Side-chain swaps at the interface of a minibinder with RutC

The surface covered by the binder on the bacterial putative aminoacrylate peracid reductase RutC consisted mainly of a helical face, where hydrophobic and charged side chains lay together, and the loops beside it. All target–binder complexes described here were modelled, so both the structures and the binding outcomes were predictions rather than measurements.

Target sequence: MAVYEPILPGPNWPKRYTFSPAVRVGNLVFLSGSTAGDAHGNIVGPGDIAAQTRFIFEKFQIILESVGGSLANIVETTEYVLSLDDYKKTAAVRTELFKGPPWPAATGVVVSGLVREGALIEIKAIAAL

Starting minibinder, 89 residues: MRVADGVDRRDARRALRYAEELLRRKIGEPVTVEEAVVRPGVGASPDLEDPALRLPVRLLARPASEPEAEPKYYLVDLATRTVHPLFPS

Here is the predicted structure of the unmutated complex.
């Protein structure tokens, strides 16, 4: 038995990448940290943390749909932000997307940098199918 | 076409047509759309003449000339007239 199964959003995931966009272990899905970068490397929603958050969750939704899930299966998020400026705006996005209560578990922390230029937020998540 | 709760279906149909046309222009040829999802608008886009322009549209599509190609996911932002391929990213 393999320890985990990769979840790829199509056969074009670059072979040079040393990470999967997500992996599945039993009924758990571990979603890799993602920024609002599109496939061309451009940030969706420059300067707009809410738009960036929405784009990240759109990518998670597609990944989860490929294994029969949805955002409703997310049980935990970890959010890395460059500053607390406008961070509260992500709450409106989460209200739209998770339709709580109840809400997923959550951690939010300020970090000194994110790898992708223009990213204001990076999110990783865990889902249960 | 899947349409989120609370989105007017006439608005959603126009948003889909606009998104397909924008994707066609970006790719430079007609596309075959395999799946479309229209989501509610979020954030501040209040004064657009056509409310369909505030609706995000996700398309799973391929060039019509390449029926054997793997389709790709795109997010279309009609208000800014931008098309974002989603993966790999």
């Amino acid at each position: 038995m393999a320890v985990y199964e990769p979840i790829l959003p199509g056969p074009n995931w670059p072979k040079r990448y040393t990470f999967s966009p997500a992996v599945r272990v039993g009924n758990l899905v571990f979603l890799s940290g993602s920024t609002a970068g599109d496939a061309h490397g451009n940030i969706v929603g420059p300067g707009d943390i809410a738009a960036q958050t929405r784009f990240i969750f759109e990518k998670f939704q597609i990944i989860l749909e490929s294994v029969g899930g949805s955002l409703a299966n997310i049980v935990e998020t970890t959010e890395y932000v460059l500053s607390l400026d406008d961070y509260k705006k992500t709450a409106a996005v989460r209200t739209e997307l998770f339709k709580g209560p109840p809400w997923p578990a959550a951690t939010g922390v300020v970090v000194s940098g994110l790898v992708r230029e223009g990213a204001l937020i990076e999110i990783k998540a865990i889902a249960a199918l | 076409m899947r349409v989120a709760d609370g989105v007017d279906r006439r608005d959603a149909r126009r948003a889909l047509r606009y998104a397909e046309e924008l994707l066609r222009r970006k790719i430079g040829e007609p596309v075959t759309v395999e799946e479309a999802v229209v989501r509610p608008g979020v954030g501040a886009s209040p004064d657009l003449e056509d409310p369909a322009l505030r609706l995000p549209v996700r398309l799973l599509a391929r060039p019509a000339s390449e029926p054997e190609a793997e389709p790709k996911y795109y997010l279309v932002d009609l208000a800014t007239r931008t098309v974002h391929p989603l993966f790999p990213s």

At the outset, binder Tyr73, Leu75, Leu86 and Phe87 covered the hydrophobic patch around target Phe55 and Ile62, while binder arginines paired with target Glu58 and Glu65. Binder His84 and Pro85 met the target loop around Ala39, and binder Pro88 rested on target Trp13 and Pro14. Each candidate was made from, and compared with, the working design, meaning the best sequence up to that point.

(1) After Pro56Arg, the predicted affinity for the target was about the same. The proline, on the binder's second strand, had no lasting contact, and the arginine only grazed target Arg54, finding no acidic partner. Binder Pro88 gained contact with target Tyr17, while binder Ser89 let go of target Asp38 and Lys59. The swap was not kept.

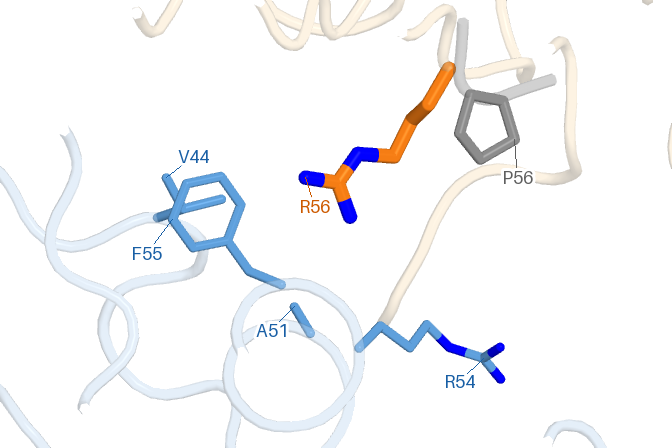
Pro56Arg, with the old side chain in gray, the new one in orange, and target Val44, Ala51, Arg54 and Phe55 in blue. Only one of the repeated predictions is pictured each time, with dashes for its possible hydrogen bonds; only those that persist from model to model count as bonds in the text.

(2) Set against the working design, Leu86Tyr was predicted to roughly match it. In the binder's C-terminal loop, tyrosine kept the leucine's contacts with target Phe55, Lys59 and Ile62 and added packing and a hydrogen bond to Glu58. The loss of salt bridges from binder Arg2 and Arg58 to target Glu65 and Glu58, respectively, may have offset that gain. The starting sequence remained in place.

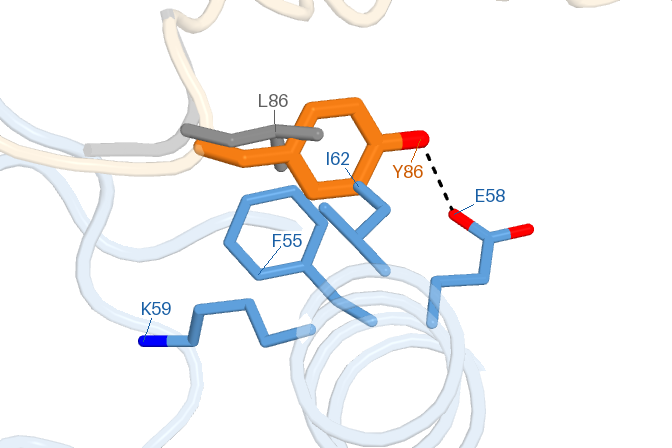
Leu86Tyr among target Phe55, Glu58, Lys59 and Ile62.

(3) The sequence containing Pro40Thr, Glu70Pro, Leu86His and Pro88Lys was predicted to bind far more loosely and was discarded. It could not be placed reliably on the target. Binder Pro40 had made no stable contact, but Glu70 had touched target Pro11, and binder Leu86 and Pro88 had covered hydrophobic surface. Polar replacements there, or a proline within the third strand, could have been responsible.

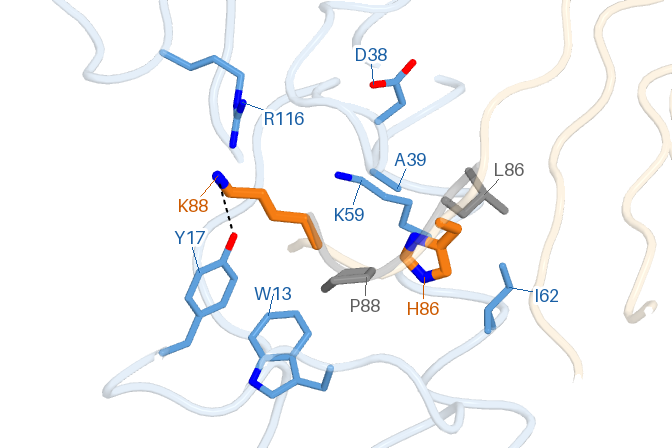
Pro88Lys and Leu86His near target Trp13, Tyr17, Lys59 and Ile62.

(4) After Arg39Asn, Leu75Val, Pro85Trp and Phe87Trp, the computed affinity was far lower. No dependable complex emerged, and the set was dropped. It removed the charge that had paired with target Glu58, shortened a side chain lying on target Phe55, and put bulky rings at positions facing target Ala39 and Ile62. These effects could not be separated.

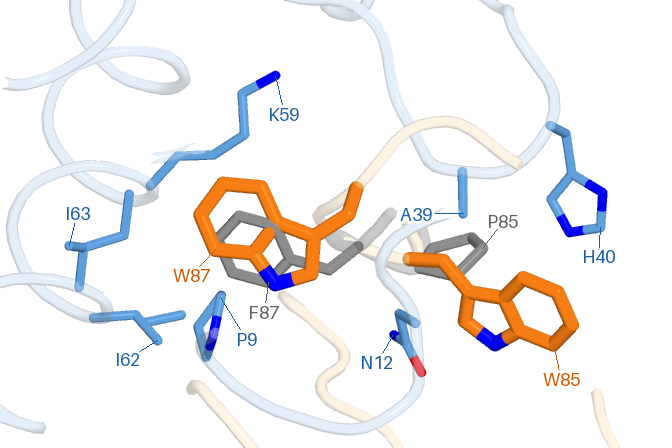
Phe87Trp and Pro85Trp beside target Pro9, Ala39, His40 and Ile62.

(5) Leu86Val was predicted to outperform the working design and was carried forward. Valine still lay against target Phe55 and Lys59, gave up Ile62, and formed a main-chain hydrogen bond with target Ala39. Binder Pro88 reached target Tyr17, although binder His84 and Ser89 lost contacts. Since the larger tyrosine had brought no benefit, a compact, branched side chain may have let this loop settle more favorably.

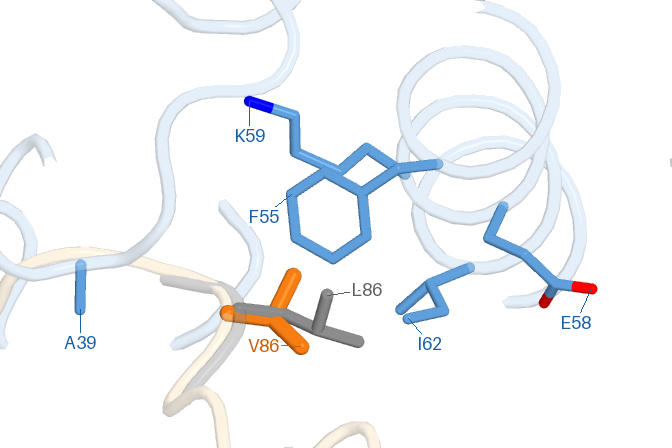
Leu86Val with target Ala39, Phe55, Lys59 and Ile62.

(6) The candidate containing Glu70Met and His84Met was modelled as binding more loosely and was set aside. On the third strand, Met70 added target Asn12 to the existing contact with Pro11. On the fourth, Met84 kept target Val44 but lost the histidine's packing and hydrogen bond with target Asp38. Losing that polar interaction was a plausible cause, though neither swap was tested alone.

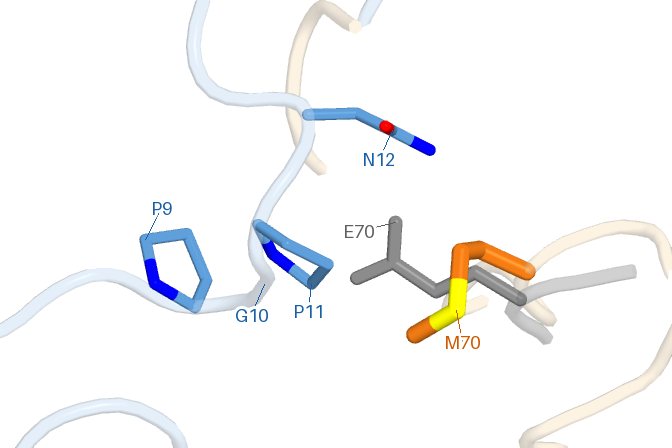
Glu70Met beside target Pro9, Gly10, Pro11 and Asn12.

(7) After Pro56Arg, now alongside Val86, the expected affinity was essentially unchanged. Where proline had made no steady contact, arginine again merely brushed target Arg54. Binder Glu35 no longer sat near the like-charged target Glu65, with no evident benefit. The working design stayed as it was.

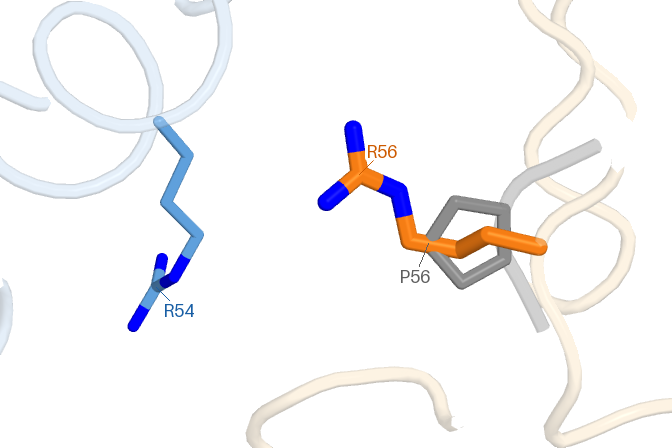
Pro56Arg next to target Arg54.

(8) Glu70Thr with Ser89Phe was predicted to underperform the working design and was not retained. Threonine preserved the contact with target Pro11. At the binder's C-terminus, serine had skimmed target Asn12 and Pro14, whereas phenylalanine made glancing contacts with target Trp13, Phe19, Lys59 and others. The ring apparently found no firm seat, but the contacts did not clearly explain the decline.

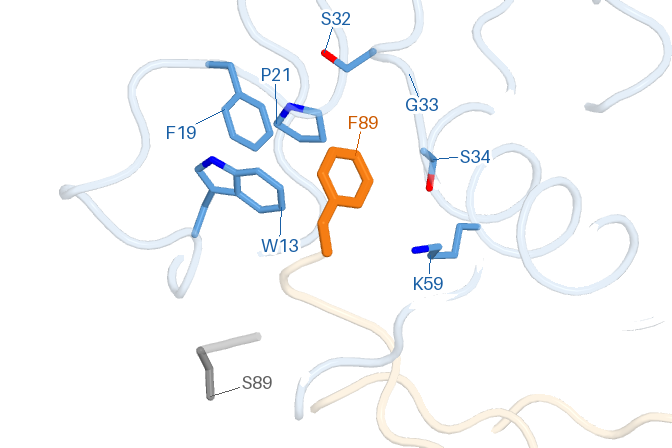
Ser89Phe, with the old binder laid onto the new pose, near target Trp13, Phe19, Ser34 and Lys59.

(9) The sequence containing Leu22Asp, Val42Ile, Pro56Arg and Glu70Ser was predicted to bind more tightly and became the working design. The binder shifted on the target. In the loop where Val42 had rested on target Arg54, Ile42 lay against target Phe57, Glu58, Gln61 and Leu97, with a backbone hydrogen bond to Glu58. Unlike the proline, Arg56 formed salt bridges with target Glu58 and Glu65 and leaned on Ile62, while binder Arg39 moved from target Glu58 to Glu65. Asp22, at a previously unengaged helix position, hydrogen-bonded to target His40, and Ser70 kept the contact with target Pro11. Because Pro56Arg alone had been neutral, its usefulness probably depended on the new pose, which could not be credited to any single swap.

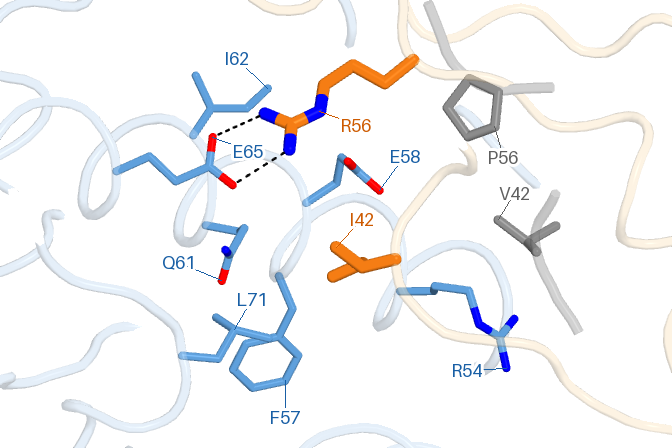
Val42Ile and Pro56Arg, with the old binder laid onto the new pose, among target Phe57, Glu58, Gln61, Ile62 and Glu65.

(10) After Ile42Asn, Tyr73Ile, Leu75Phe and His84Tyr, the predicted affinity was much lower. The candidate had no trustworthy placement and was rejected. Asparagine put a polar group where isoleucine had met target Phe57 and Leu97, and the other swaps reshaped strand residues that had contacted target Ile62, Phe55 and Asp38. Any of these could have disturbed the fit.

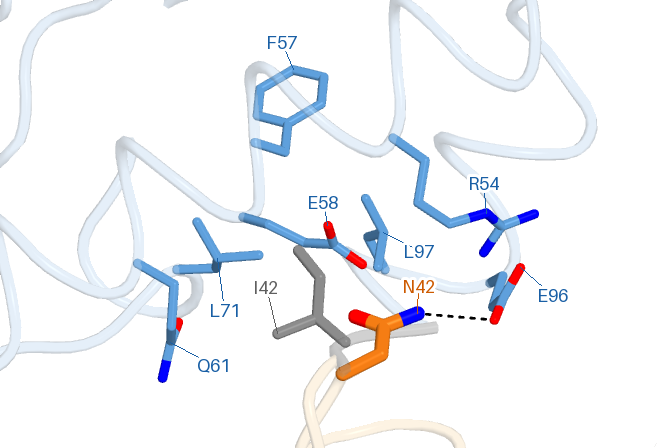
Ile42Asn near target Phe57, Glu58, Gln61 and Leu97.

(11) The set Ala44Thr, Tyr73Gln, Pro85Tyr and Ser89Ala was computed to fall short of the working design and was dropped. Each new residue kept its predecessor's target contacts: Thr44 faintly with Glu96, Gln73 with Ile62, Tyr85 with Ala39 and His40, and Ala89 with Asn12. The contacts therefore left the result unexplained, although glutamine may have covered target Ile62 less well than an aromatic ring.

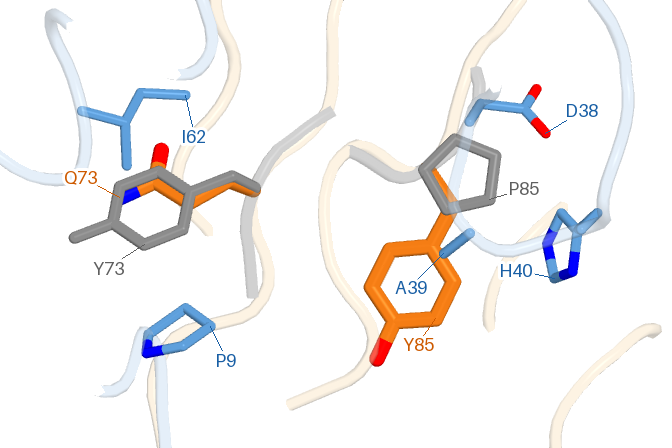
Pro85Tyr and Tyr73Gln with target Asp38, Ala39, His40 and Ile62.

(12) The sequence containing Arg56Asp and Pro88Ser was expected to bind far more loosely and was not kept. Aspartate abolished the salt bridges to target Glu58 and Glu65 and the packing on Ile62, and placed a negative charge beside Glu58. Ser88 retained target Pro14 but lost Trp13. Charge repulsion and reduced hydrophobic cover may both have contributed.

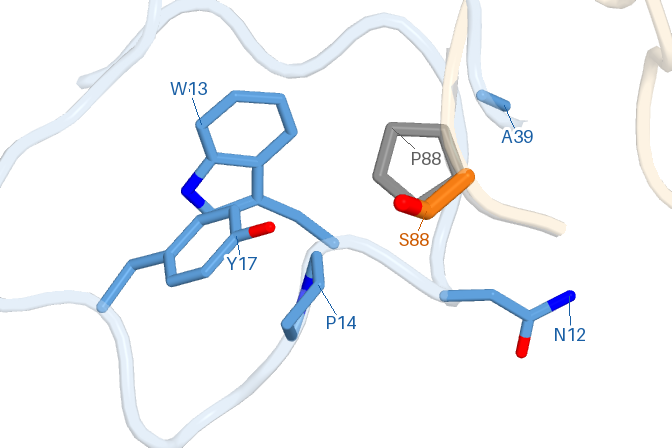
Pro88Ser beside target Asn12, Trp13, Pro14 and Tyr17.

(13) After Pro71Trp, the modelled affinity was lower, and the proline was retained. Both residues, on the third strand, only grazed target Pro9, so the contacts offered no explanation. Proline may have helped to hold the local backbone in shape.

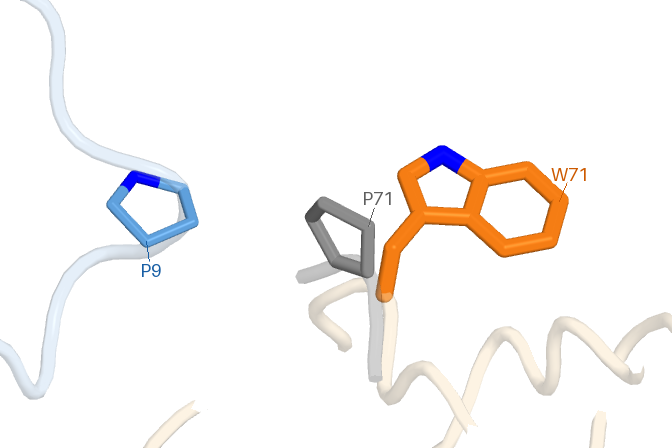
Pro71Trp next to target Pro9.

(14) Together, Arg25Leu, Ile42Lys, Ser45Trp and Phe87Trp were predicted to fall far below the working design and were discarded. No reliable pose was found. Binder Arg25 and Ser45 had lacked lasting contacts, whereas Ile42 had occupied a partly hydrophobic site and Phe87 had lain among target Pro9, Lys59, Ile62 and Ile63. Added charge at the former site or bulk at the latter seemed the likelier cause. Both candidates carrying Phe87Trp had fared badly, but neither isolated it.

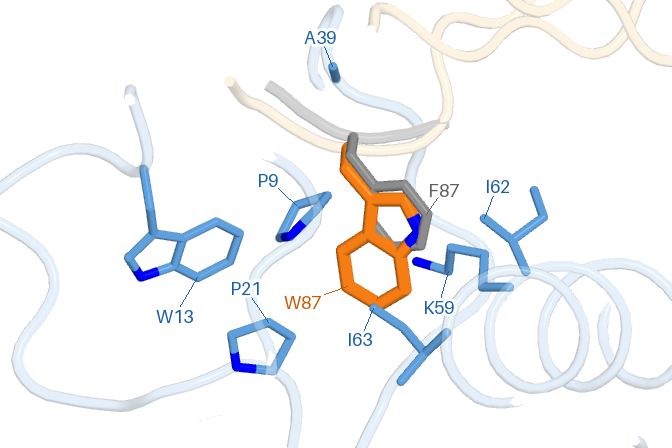
Phe87Trp among target Pro9, Lys59, Ile62 and Ile63.

(15) The candidate containing Lys26Tyr and Leu48Asp was predicted to bind more tightly, and both swaps were carried forward. On the binder's helix, lysine had scarcely reached target Ala39, whereas tyrosine lay against target His40. Binder Asp22 now packed against that histidine too. Loop position 48 had no regular contact before or after. Fuller enclosure of the histidine ring was a reasonable explanation, though an indirect effect of Asp48 remained possible.

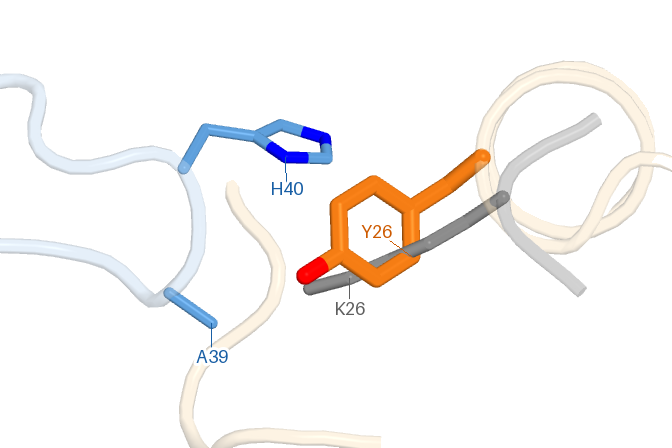
Lys26Tyr beside target Ala39 and His40.

(16) After Ile42Arg, the computed affinity was far lower, so isoleucine stayed. Arginine preserved the backbone hydrogen bond to target Glu58 and the packing on Glu58 and Gln61, but lost target Phe57 and Leu97. This single swap suggested that the site rewarded hydrophobic contact, for which a positive charge near the glutamate was no substitute.

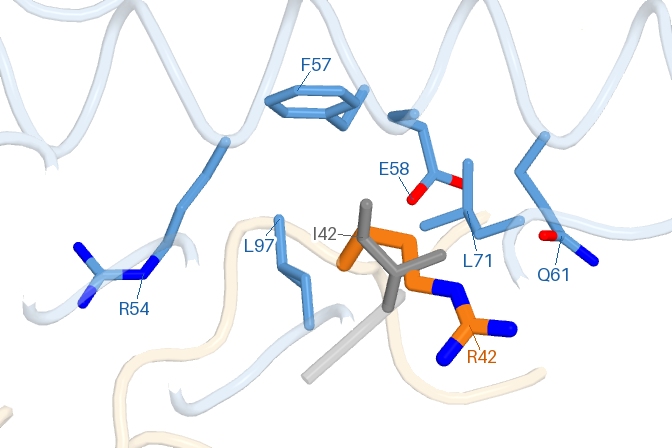
Ile42Arg with target Phe57, Glu58, Gln61 and Leu97.

(17) Arg56His was predicted to trail the working design by a wide margin and was rejected. Histidine touched target Glu58 and Ile62 but lacked the arginine's salt bridges, and binder Arg39 switched from target Glu65 back to Glu58. Shorter and mostly uncharged, histidine probably could not span the glutamates as arginine did in this pose.

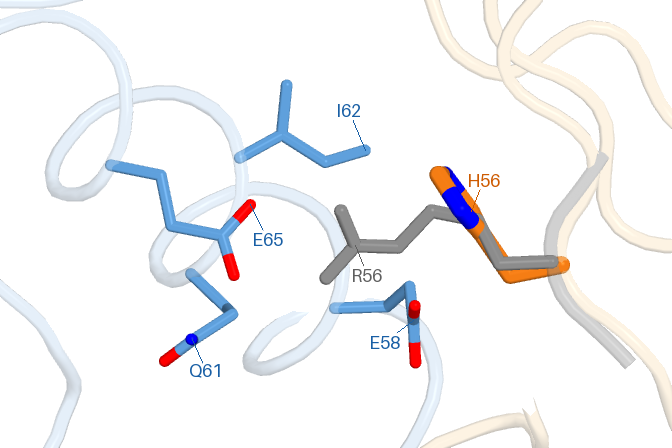
Arg56His facing target Glu58, Gln61, Ile62 and Glu65.

(18) The sequence containing Asp8Ser and Leu75Ile was predicted to bind about as tightly as before and was not adopted. Loop position 8 engaged the target in neither form. On the third strand, isoleucine kept the leucine's contact with target Phe55 and added Glu58, which also gained a salt bridge from binder Arg54. The conservative swap appeared to be tolerated, but the extra contacts brought no clear advantage.

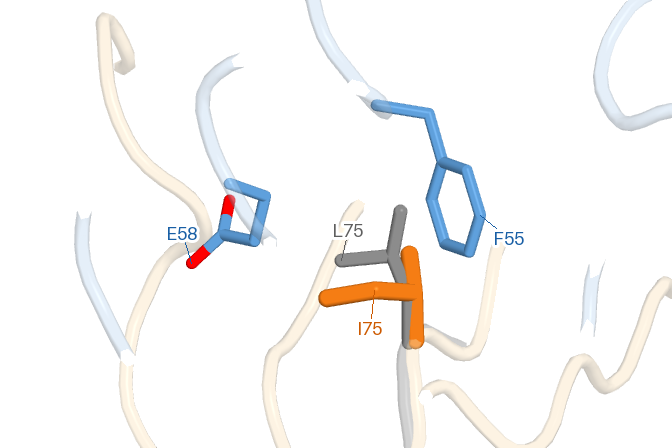
Leu75Ile beside target Phe55 and Glu58.

(19) After Tyr26Lys, Ile42Val, Ser70Glu and Val86Leu, all returns to starting residues, the predicted affinity was lower, and the working design was retained. Lys26 still met target His40, and Val42 kept the isoleucine's partners while adding target Leu71. Glu70 gained a hydrogen bond to target Asn12, and Leu86 added target Glu58. Binder Ser89 exchanged its hydrogen bond to target Asn12 for one to Gly37. These contacts did not account for the decline, and no single reversal could be blamed.

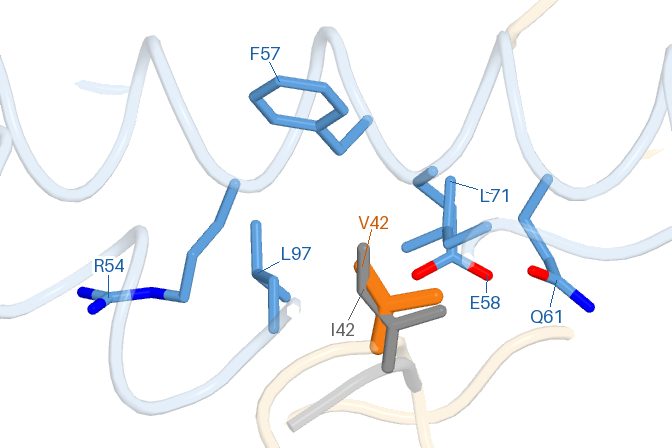
Ile42Val among target Phe57, Glu58, Gln61, Leu71 and Leu97.

The best design overall was candidate 15, which carried Leu22Asp, Lys26Tyr, Val42Ile, Leu48Asp, Pro56Arg, Glu70Ser and Leu86Val. It was predicted to bind far better than the starting sequence, and its interface was modelled with confidence.

Final sequence: MRVADGVDRRDARRALRYAEEDLRRYIGEPVTVEEAVVRPGIGASPDDEDPALRLRVRLLARPASEPEASPKYYLVDLATRTVHPVFPS

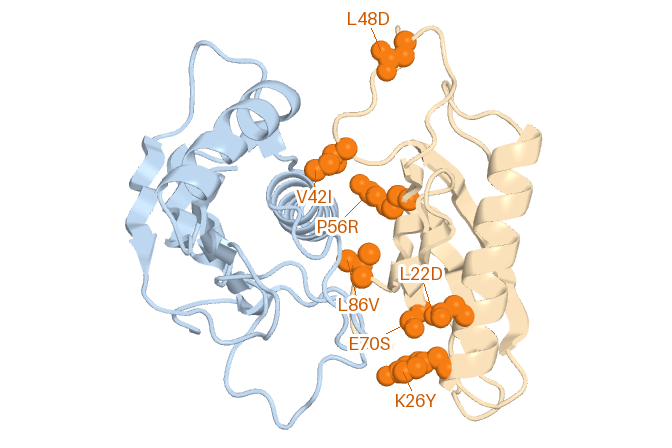
The whole final complex, with the target in pale blue, the binder in pale orange, and side chains that differ from the start as orange spheres.

Taken together, the predictions favored a binder that met both the hydrophobic and the acidic parts of the target's helical face. Single swaps gave the firmest support to a hydrophobic residue such as isoleucine at binder position 42, against target Phe57 and Leu97; to arginine at 56, provided the pose let it reach target Glu58 and Glu65; and to a compact valine at 86, over target Phe55 and Lys59. Grouped swaps gave weaker support to binder Asp22 and Tyr26 around target His40, binder His84 as a hydrogen-bond partner for target Asp38, and binder Tyr73, Phe87, Pro88 and an aliphatic residue at 75 as cover for nonpolar surface. The predictions disfavored arginine at binder position 42, histidine at 56 and tryptophan at 71 and, less certainly, other polar residues at 42, an acid at 56 and added bulk at 87 or 89.